Tuning a minibinder against a bacterial protein, round by round

The starting design was an 84-residue minibinder set against a protein from Alphaproteobacteria annotated as cyclopropane-fatty-acyl-phospholipid, possibly a single domain of it. All structures and binding effects here are predictions and may be mistaken.

Target sequence: MLSAARERGIELLDPAIERIASGQLNRFNTIVAFDVFEHFSISEILNRLEAAAKMLKPGGHLLLRFPNGQSPFGLQAQHGDPTHKSALSRSIFEQLIQGMPFTIVRYRAAHAICGGGIAKNIVRGLRARIRDAISRALNAIYATDIPWDPVVVLVLRRDE

Starting binder sequence: QLHHGSQIDPPEGGFIFVAASGKQDAKDLRRAMRIALAFNLGRITVDEVDLYLDEEELEELLDEEELEFIEEEVEVVEEDSRRQ

Co-folded model of the target and the binder:
């Protein structure tokens, strides 16, 4: 099953990575967990963050994608799936990674950047600009500096 | 079980982590992110992953918007790596 992925240095891991971290120390330069962490309790997330920190090489990255727990626009993505356990946000992760060798590199909307181009991209570009304008207005009104989009990407770096 | 007791266990259920251990270049990052997104959006199964390691086949599983999202995140990781 994993042979072709292994030949390219790509491995598919069961989400219970805390079970294998001791055998995989400083092995990976990148770990990707899109649409995964919202299915865990906070304690399960802590265990997996600690495991990822051990499994990543210094300077490596952990990439997450999840419904935006800091925005009401994330409510459908978060609560529309009965298997979701935790509403997640930048501020929750800032607290969870205390004492771990992680730095938050990026926390932003998980939406496409529109290229310069085609008619389809023009409509998407207009919608993106409207969303950005709404987000800026909301941040001004509520004196915040957060993304308001329904789904976000979080990039963490394993510190030296 | 002997054939995987010393190896990374295969994924269970509908969730996976995708990890890259080779040379950190844009191709490997892109493939890892494409696999992670396609699998967790339910467009491939664990058994199908080897079938979709071909770049063209992975691109067919994702729409333009999803592919552009991945390109942006590849760039973010590469830029942050250069600052190291």
């Amino acid at each position: 099953m994993l042979s072709a992925a292994r030949e390219r240095g790509i491995e598919l891991l069961d989400p219970a990575i805390e079970r294998i971290a001791s055998g995989q120390l400083n092995r990976f330069n990148t770990i990707v967990a899109f649409d995964v962490f919202e299915h865990f309790s906070i304690s399960e997330i802590l265990n997996r963050l600690e495991a990822a920190a051990k499994m990543l090489k210094p300077g490596g990255h952990l990439l997450l994608r999840f419904p935006n727990g800091q925005s009401p626009f994330g409510l459908q993505a978060q609560h529309g799936d009965p298997t979701h356990k935790s509403a997640l946000s930048r501020s929750i992760f800032e607290q969870l990674i205390q004492g771990m060798p992680f730095t938050i590199v990026r926390y932003r909307a998980a939406h496409a950047i529109c290229g310069g181009g085609i008619a389809k991209n023009i409509v998407r570009g207009l919608r993106a600009r409207i969303r950005d304008a709404i987000s800026r207005a909301l941040n001004a009104i509520y004196a915040t500096d957060i993304p308001w989009d329904p789904v976000v990407v979080l990039v963490l770096r394993r510190d030296e | 079980q002997l054939h995987h007791g010393s190896q990374i266990d295969p994924p269970e259920g509908g969730f996976i982590f995708v990890a890259a251990s080779g040379k950190q270049d844009a191709k490997d990052l892109r493939r890892a992110m494409r696999i992670a997104l396609a699998f967790n959006l339910g467009r491939i199964t664990v058994d199908e992953v080897d079938l979709y390691l071909d770049e063209e086949e992975l691109e067919e599983l994702l729409d333009e918007e999803e592919l552009e999202f991945i390109e942006e995140e590849v760039e973010v990781v590469e830029e942050d790596s250069r600052r190291q």

The binder's strand, F17 through A20, made backbone hydrogen bonds with target strand residues E11, L13, N29, T30 and V32. Its first helix laid M33 and L37 against target F34, while its fourth helix ran past target R65, R106 and H61 to R157. Each round edited the baseline, the best design so far, and was compared with it.

Round 1 changed E to D at position 72, and computed binding stayed about level. From the fourth helix, binder E72 had formed salt bridges with target R106 and R108, whereas the shorter aspartate only grazed target A112. Those bridges apparently added little, and the baseline stood.

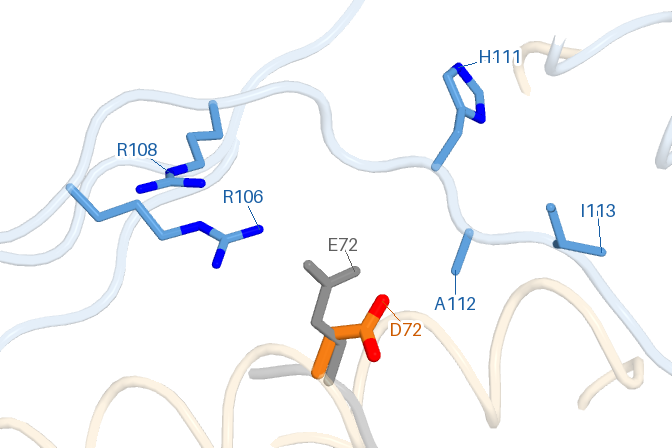
E to D at position 72 near target R106, R108 and A112, with the old side chain gray, the new one orange and target residues blue. Each close-up shows one of several predicted models, with close polar atoms joined by dashes; some don't hold up in repeat predictions, and the text doesn't count them.

Round 2 combined F to E at position 17 with E to P at position 68, and the calculation strongly disfavored the pair. Binder F17 had nestled among hydrophobic target residues including I17, I31, V36 and F37. Glutamate kept the backbone bond to target L13 and reached target R48, but gave up most of that packing. Binder P68 rested on target A112. A charge in a greasy pocket or a proline in the fourth helix could each explain the loss, and both were dropped.

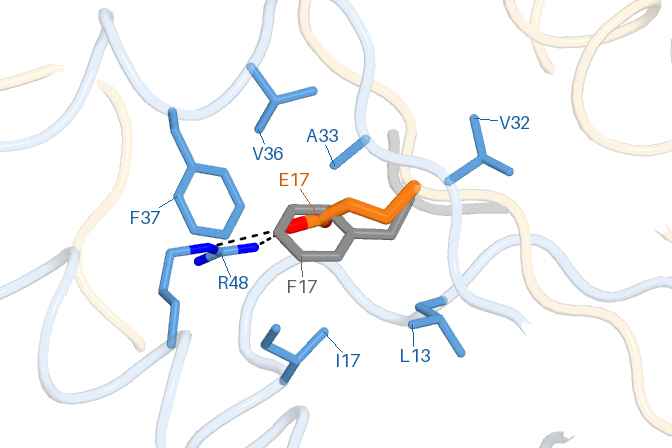
F to E at position 17, with target L13, I17, A33, V36, F37 and R48.

In round 3, P to K at position 11 and A to R at position 20 sent computed binding sharply down. Binder loop position 11 had no lasting contact either way. On the strand, A20's backbone bonds to target N29 and T30 vanished as the pose shifted, and arginine paired with target E11 but sat near positive R8 and R27. Disrupted strand pairing is a plausible cause, though the edits were not separated. Neither was kept.

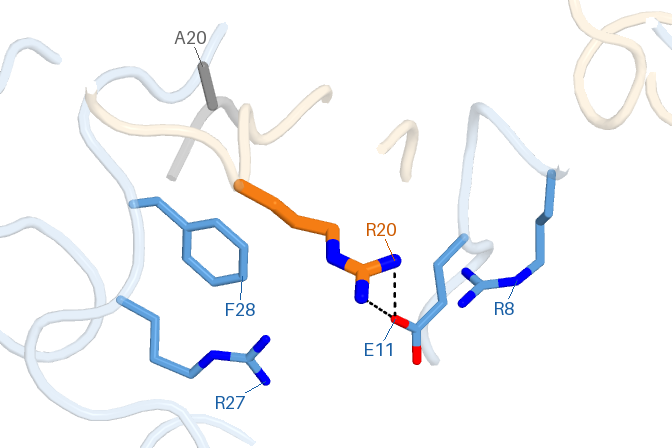
A to R at position 20, with the old binder laid onto the new pose, near target R8, E11, R27 and F28.

E to K at position 64, in round 4, was computed to be roughly neutral. Binder E64, on the fourth helix, had only brushed target R124, and lysine found no stable partner. The position seemed too peripheral for its charge to matter much, and the baseline remained.

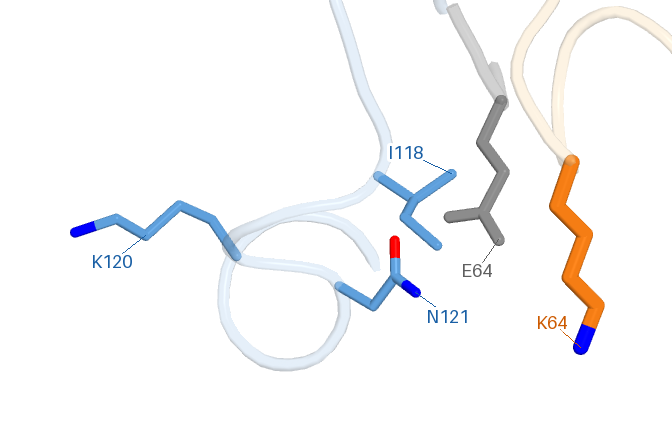
E to K at position 64, with target I118, K120 and N121.

Round 5 tried D to G at position 80, which was computed to be highly unfavorable. Late in the fourth helix, binder D80 had hydrogen-bonded to target H61, packed on V105 and formed a salt bridge with R157. The variant could not be placed reliably on the target. Glycine removes the side chain and tends to loosen helices, so both effects may have contributed. Aspartate stayed.

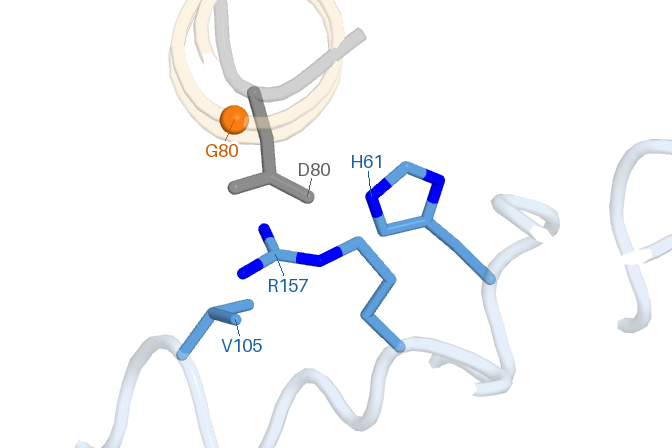
D to G at position 80, with target H61, V105 and R157.

The calculation heavily disfavored round 6, R to L at position 31 together with E to L at position 73. Binder R31, on the first helix, had packed on target I10 despite the like charge of nearby R8. Binder E73, on the fourth, had bridged to target R106 and touched V153. With no trustworthy pose for the variant, the contacts could not reveal which leucine was responsible, and both were discarded.

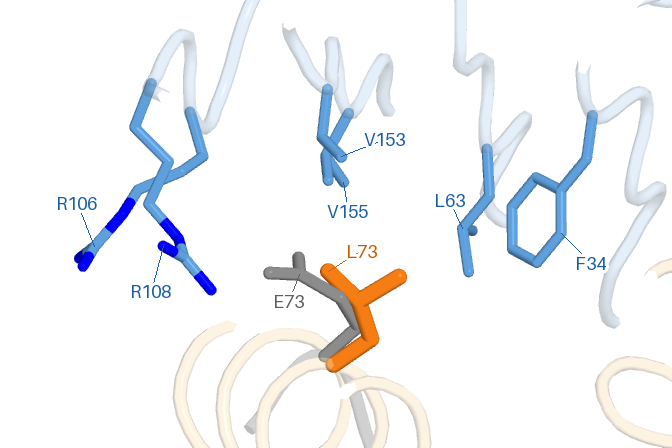
E to L at position 73, with target F34, L63, R106 and V153.

Round 7 paired I to F at position 8 with F to L at position 17, and computed binding went up. Binder loop position 8 showed no persistent contact before or after. Binder L17 kept its backbone bond to target L13 and its packing on P15, I17, I31, A33 and V36, but no longer reached F37 or F40. Binder A20 gained a further bond to target N29. The contacts did not clearly explain the gain, and both edits entered the baseline.

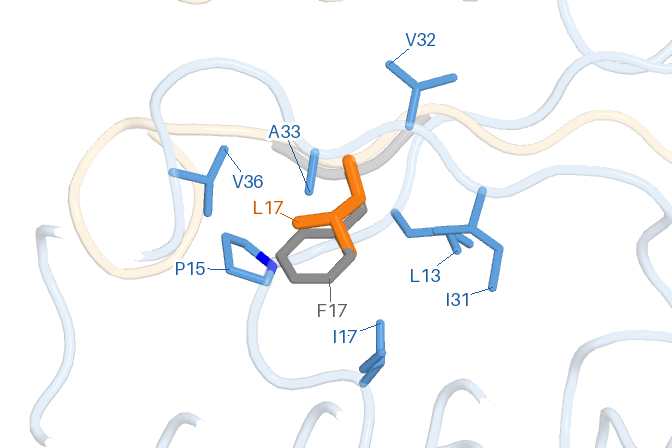
F to L at position 17, with target L13, P15, I17, I31, A33 and V36.

With M to I at position 33, in round 8, computed binding fell steeply. From the first helix, binder M33 had reached target V32, F34 and L63. Isoleucine held none of these, and the pose moved, shedding contacts along the binder's strand. A shorter side chain that branches next to the backbone probably fits this patch poorly. Methionine was retained.

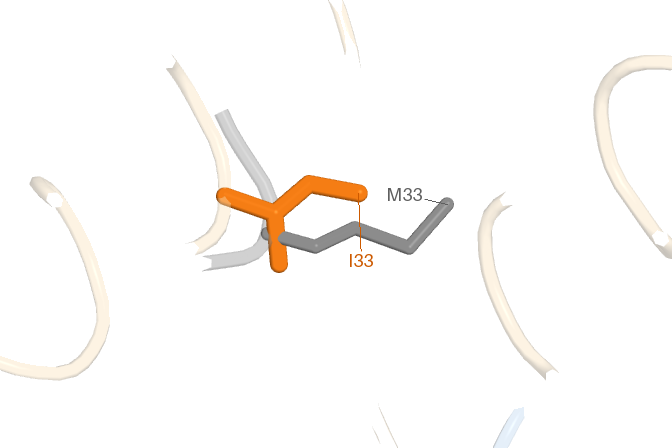
M to I at position 33, with the old binder laid onto the new pose and no target residue close enough to draw.

Round 9 made E to D at position 12 and I to F at position 35, a combination computed to be very unfavorable. In the baseline, binder loop residue E12 had no regular partner, and I35 on the first helix merely skimmed target L12. No dependable pose emerged, and such sparse contacts do not explain the result. Both edits were set aside.

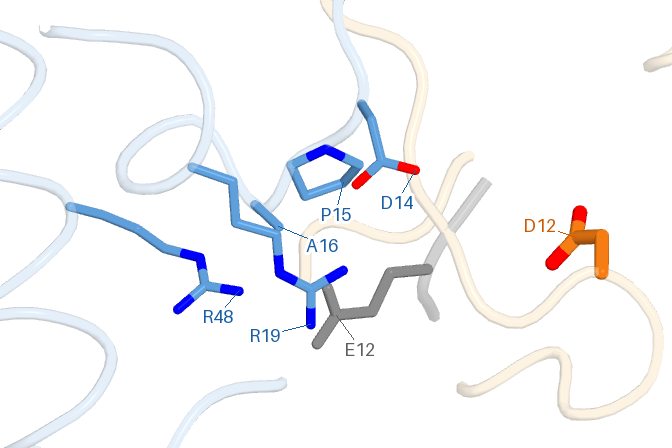
E to D at position 12, with the variant laid onto the earlier pose, near target D14, P15 and R19.

F to V at position 69, in round 10, was strongly disfavored by the calculation. Binder F69 had extended from the fourth helix to target F34, R65, A110 and V153. The binder shifted, leaving valine against target A4, A5 and R8. The large ring likely anchored the helix in a way valine could not, and it was kept.

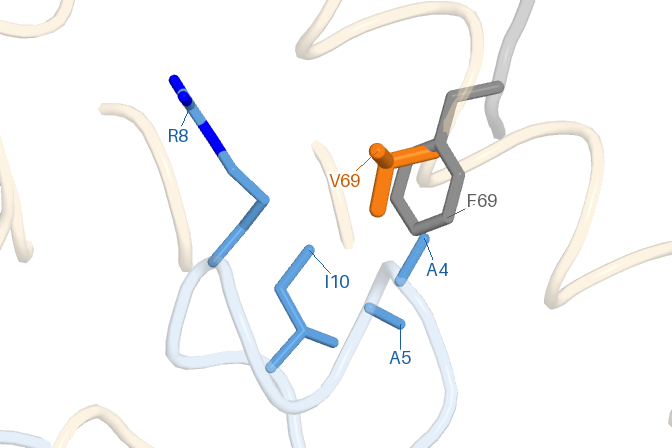
F to V at position 69, with the old binder laid onto the new pose, near target A4, A5 and R8.

Round 11 brought E to L at position 64 and E to R at position 73, and computed binding dropped a long way. Binder L64 lost glutamate's faint contacts around target C114 and R124. Binder R73 left target R106 and V153 and landed on I10 in a displaced pose. Repulsion from target R106 may have played a part, although the arginine was not tested alone. The baseline was unchanged.

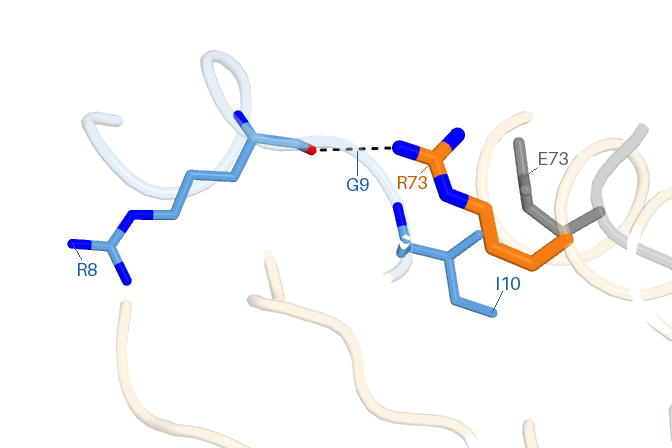
E to R at position 73, with the old binder laid onto the new pose, near target R8, G9 and I10.

In round 12, E to T at position 73 was favored by the calculation. Threonine gave up the salt bridge to target R106 and packed on target L63 instead. Binder E68 gained a bridge to target R124, binder E72 met target A110, and binder L41 met target D35. Since the bulkier leucine and arginine had appeared in poorly faring pairs, a compact residue may let this helix settle more closely. The edit joined the baseline.

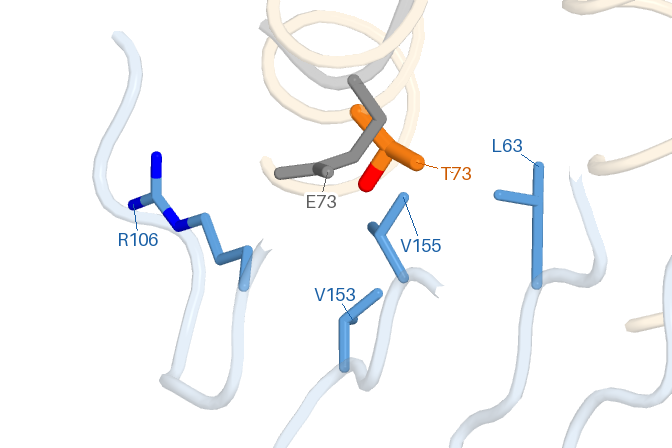
E to T at position 73, with target L63, R106, V153 and V155.

Round 13, F to K at position 15 with E to A at position 68, left computed binding essentially unchanged. In the binder's loop, K15 lay on target V36 and H39 as phenylalanine had, presumably using its hydrocarbon stem. Binder A68 lost the bridge to target R124 but touched A112 and C114. Neither edit was adopted.

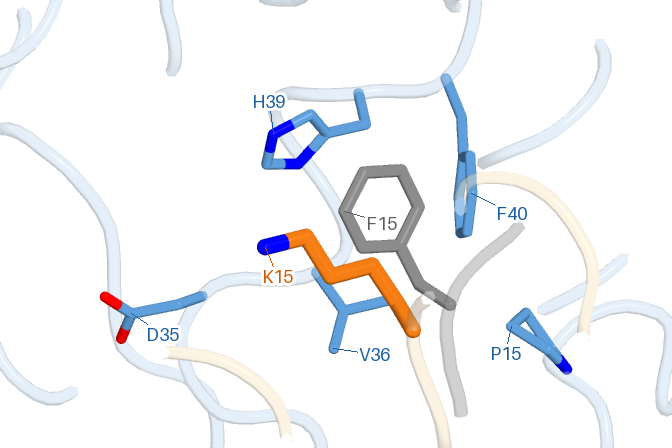
F to K at position 15, with target P15, D35, V36 and H39.

L to A at position 53 and E to D at position 55, in round 14, were computed to be unfavorable. Neither binder residue, one in a loop and one in the third helix, had held a steady contact, and A53 only grazed target R8. Binder L41 lost target D35, and binder E72 lost a hydrogen bond to target H111. The cost may have come indirectly through the binder's own fold, and both edits were left out.

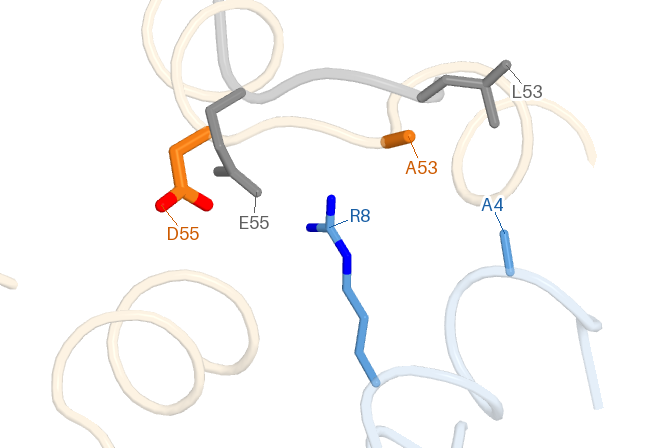
L to A at position 53 and E to D at position 55, with target A4 and R8.

Round 15 tested M to V at position 33, and computed binding went down. Valine still touched target F34 but missed V32 and L63, while binder A20, S21 and G22 lost hydrogen bonds to target N29. As with isoleucine, the result suggested that methionine's reach and flexibility mattered, so it stayed.

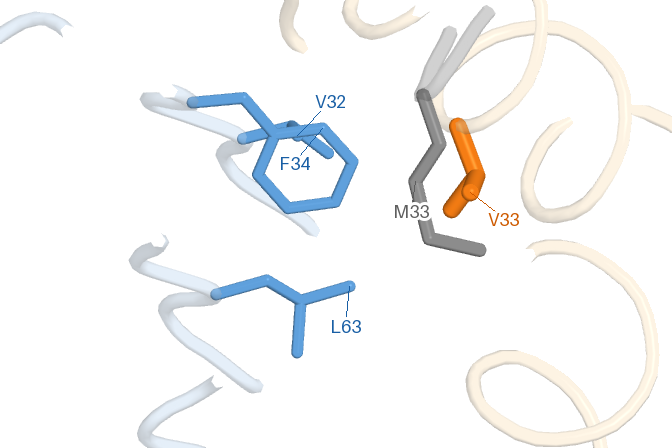
M to V at position 33, with target V32, F34 and L63.

Round 16 restored L to F at position 17, with no appreciable change in computed binding. The ring added packing on target V36, F37 and F40 without evident benefit. This hinted that the gain in round 7 owed more to binder F8, although the baseline had changed since. Leucine remained.

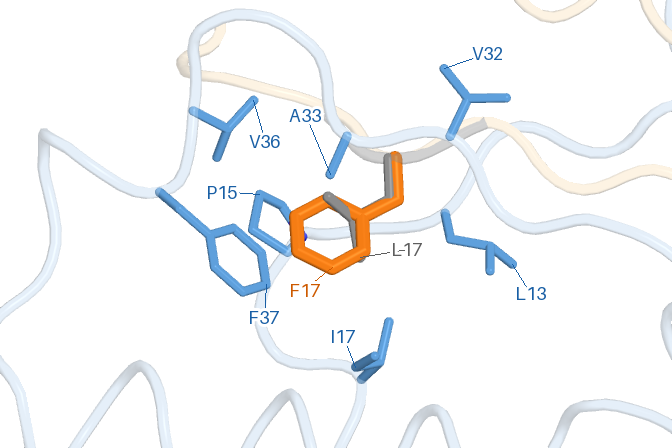
L to F at position 17, with target L13, I17, A33, V36 and F37.

F to K at position 15 was tried alone in round 17, and the calculation again showed little preference. Lysine preserved the packing on target V36 and H39, so an aromatic ring seemed unnecessary there. The baseline was kept.

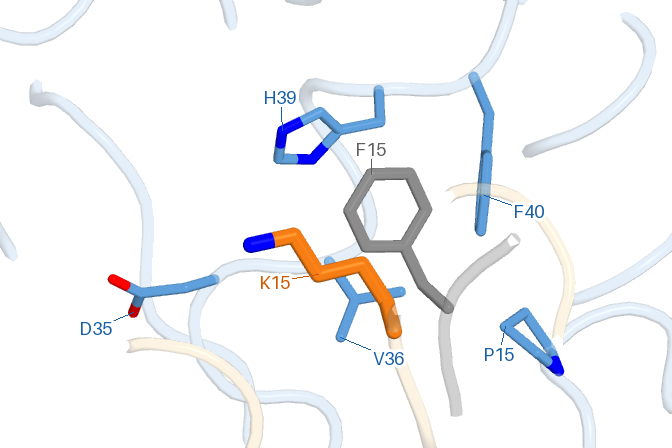
F to K at position 15 on its own, with target P15, V36, H39 and F40.

The best design came from round 12 and carried I to F at position 8, F to L at position 17 and E to T at position 73. Its computed binding was far above that of the starting design, with a confidently predicted interface in which binder F8 packed on target P82.

Final binder sequence: QLHHGSQFDPPEGGFILVAASGKQDAKDLRRAMRIALAFNLGRITVDEVDLYLDEEELEELLDEEELEFIEETVEVVEEDSRRQ

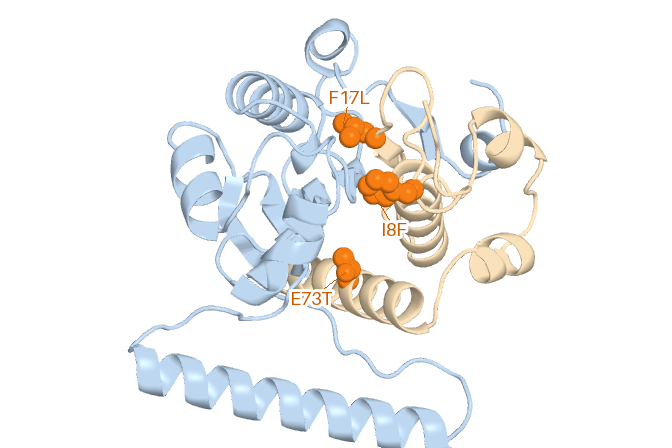
The whole final complex, with the target pale blue, the binder pale orange and side chains that differ from the start as orange spheres.

For this target, the predictions favor a binder strand at positions 17 to 20 that pairs with the target's backbone, with leucine or phenylalanine at 17 and alanine retained at 20. They favor methionine at binder position 33 and phenylalanine at 69 around target F34, compact threonine at 73 against target L63, and aspartate at 80 beside target H61 and R157. Phenylalanine at binder position 8 may also help, while positions 15, 64 and 72 tolerated the single edits tried. They argue against isoleucine or valine at 33, valine at 69 and glycine at 80. On the weaker evidence of paired edits, they also discourage charges at 17 and 20, proline at 68 and bulky replacements at 73.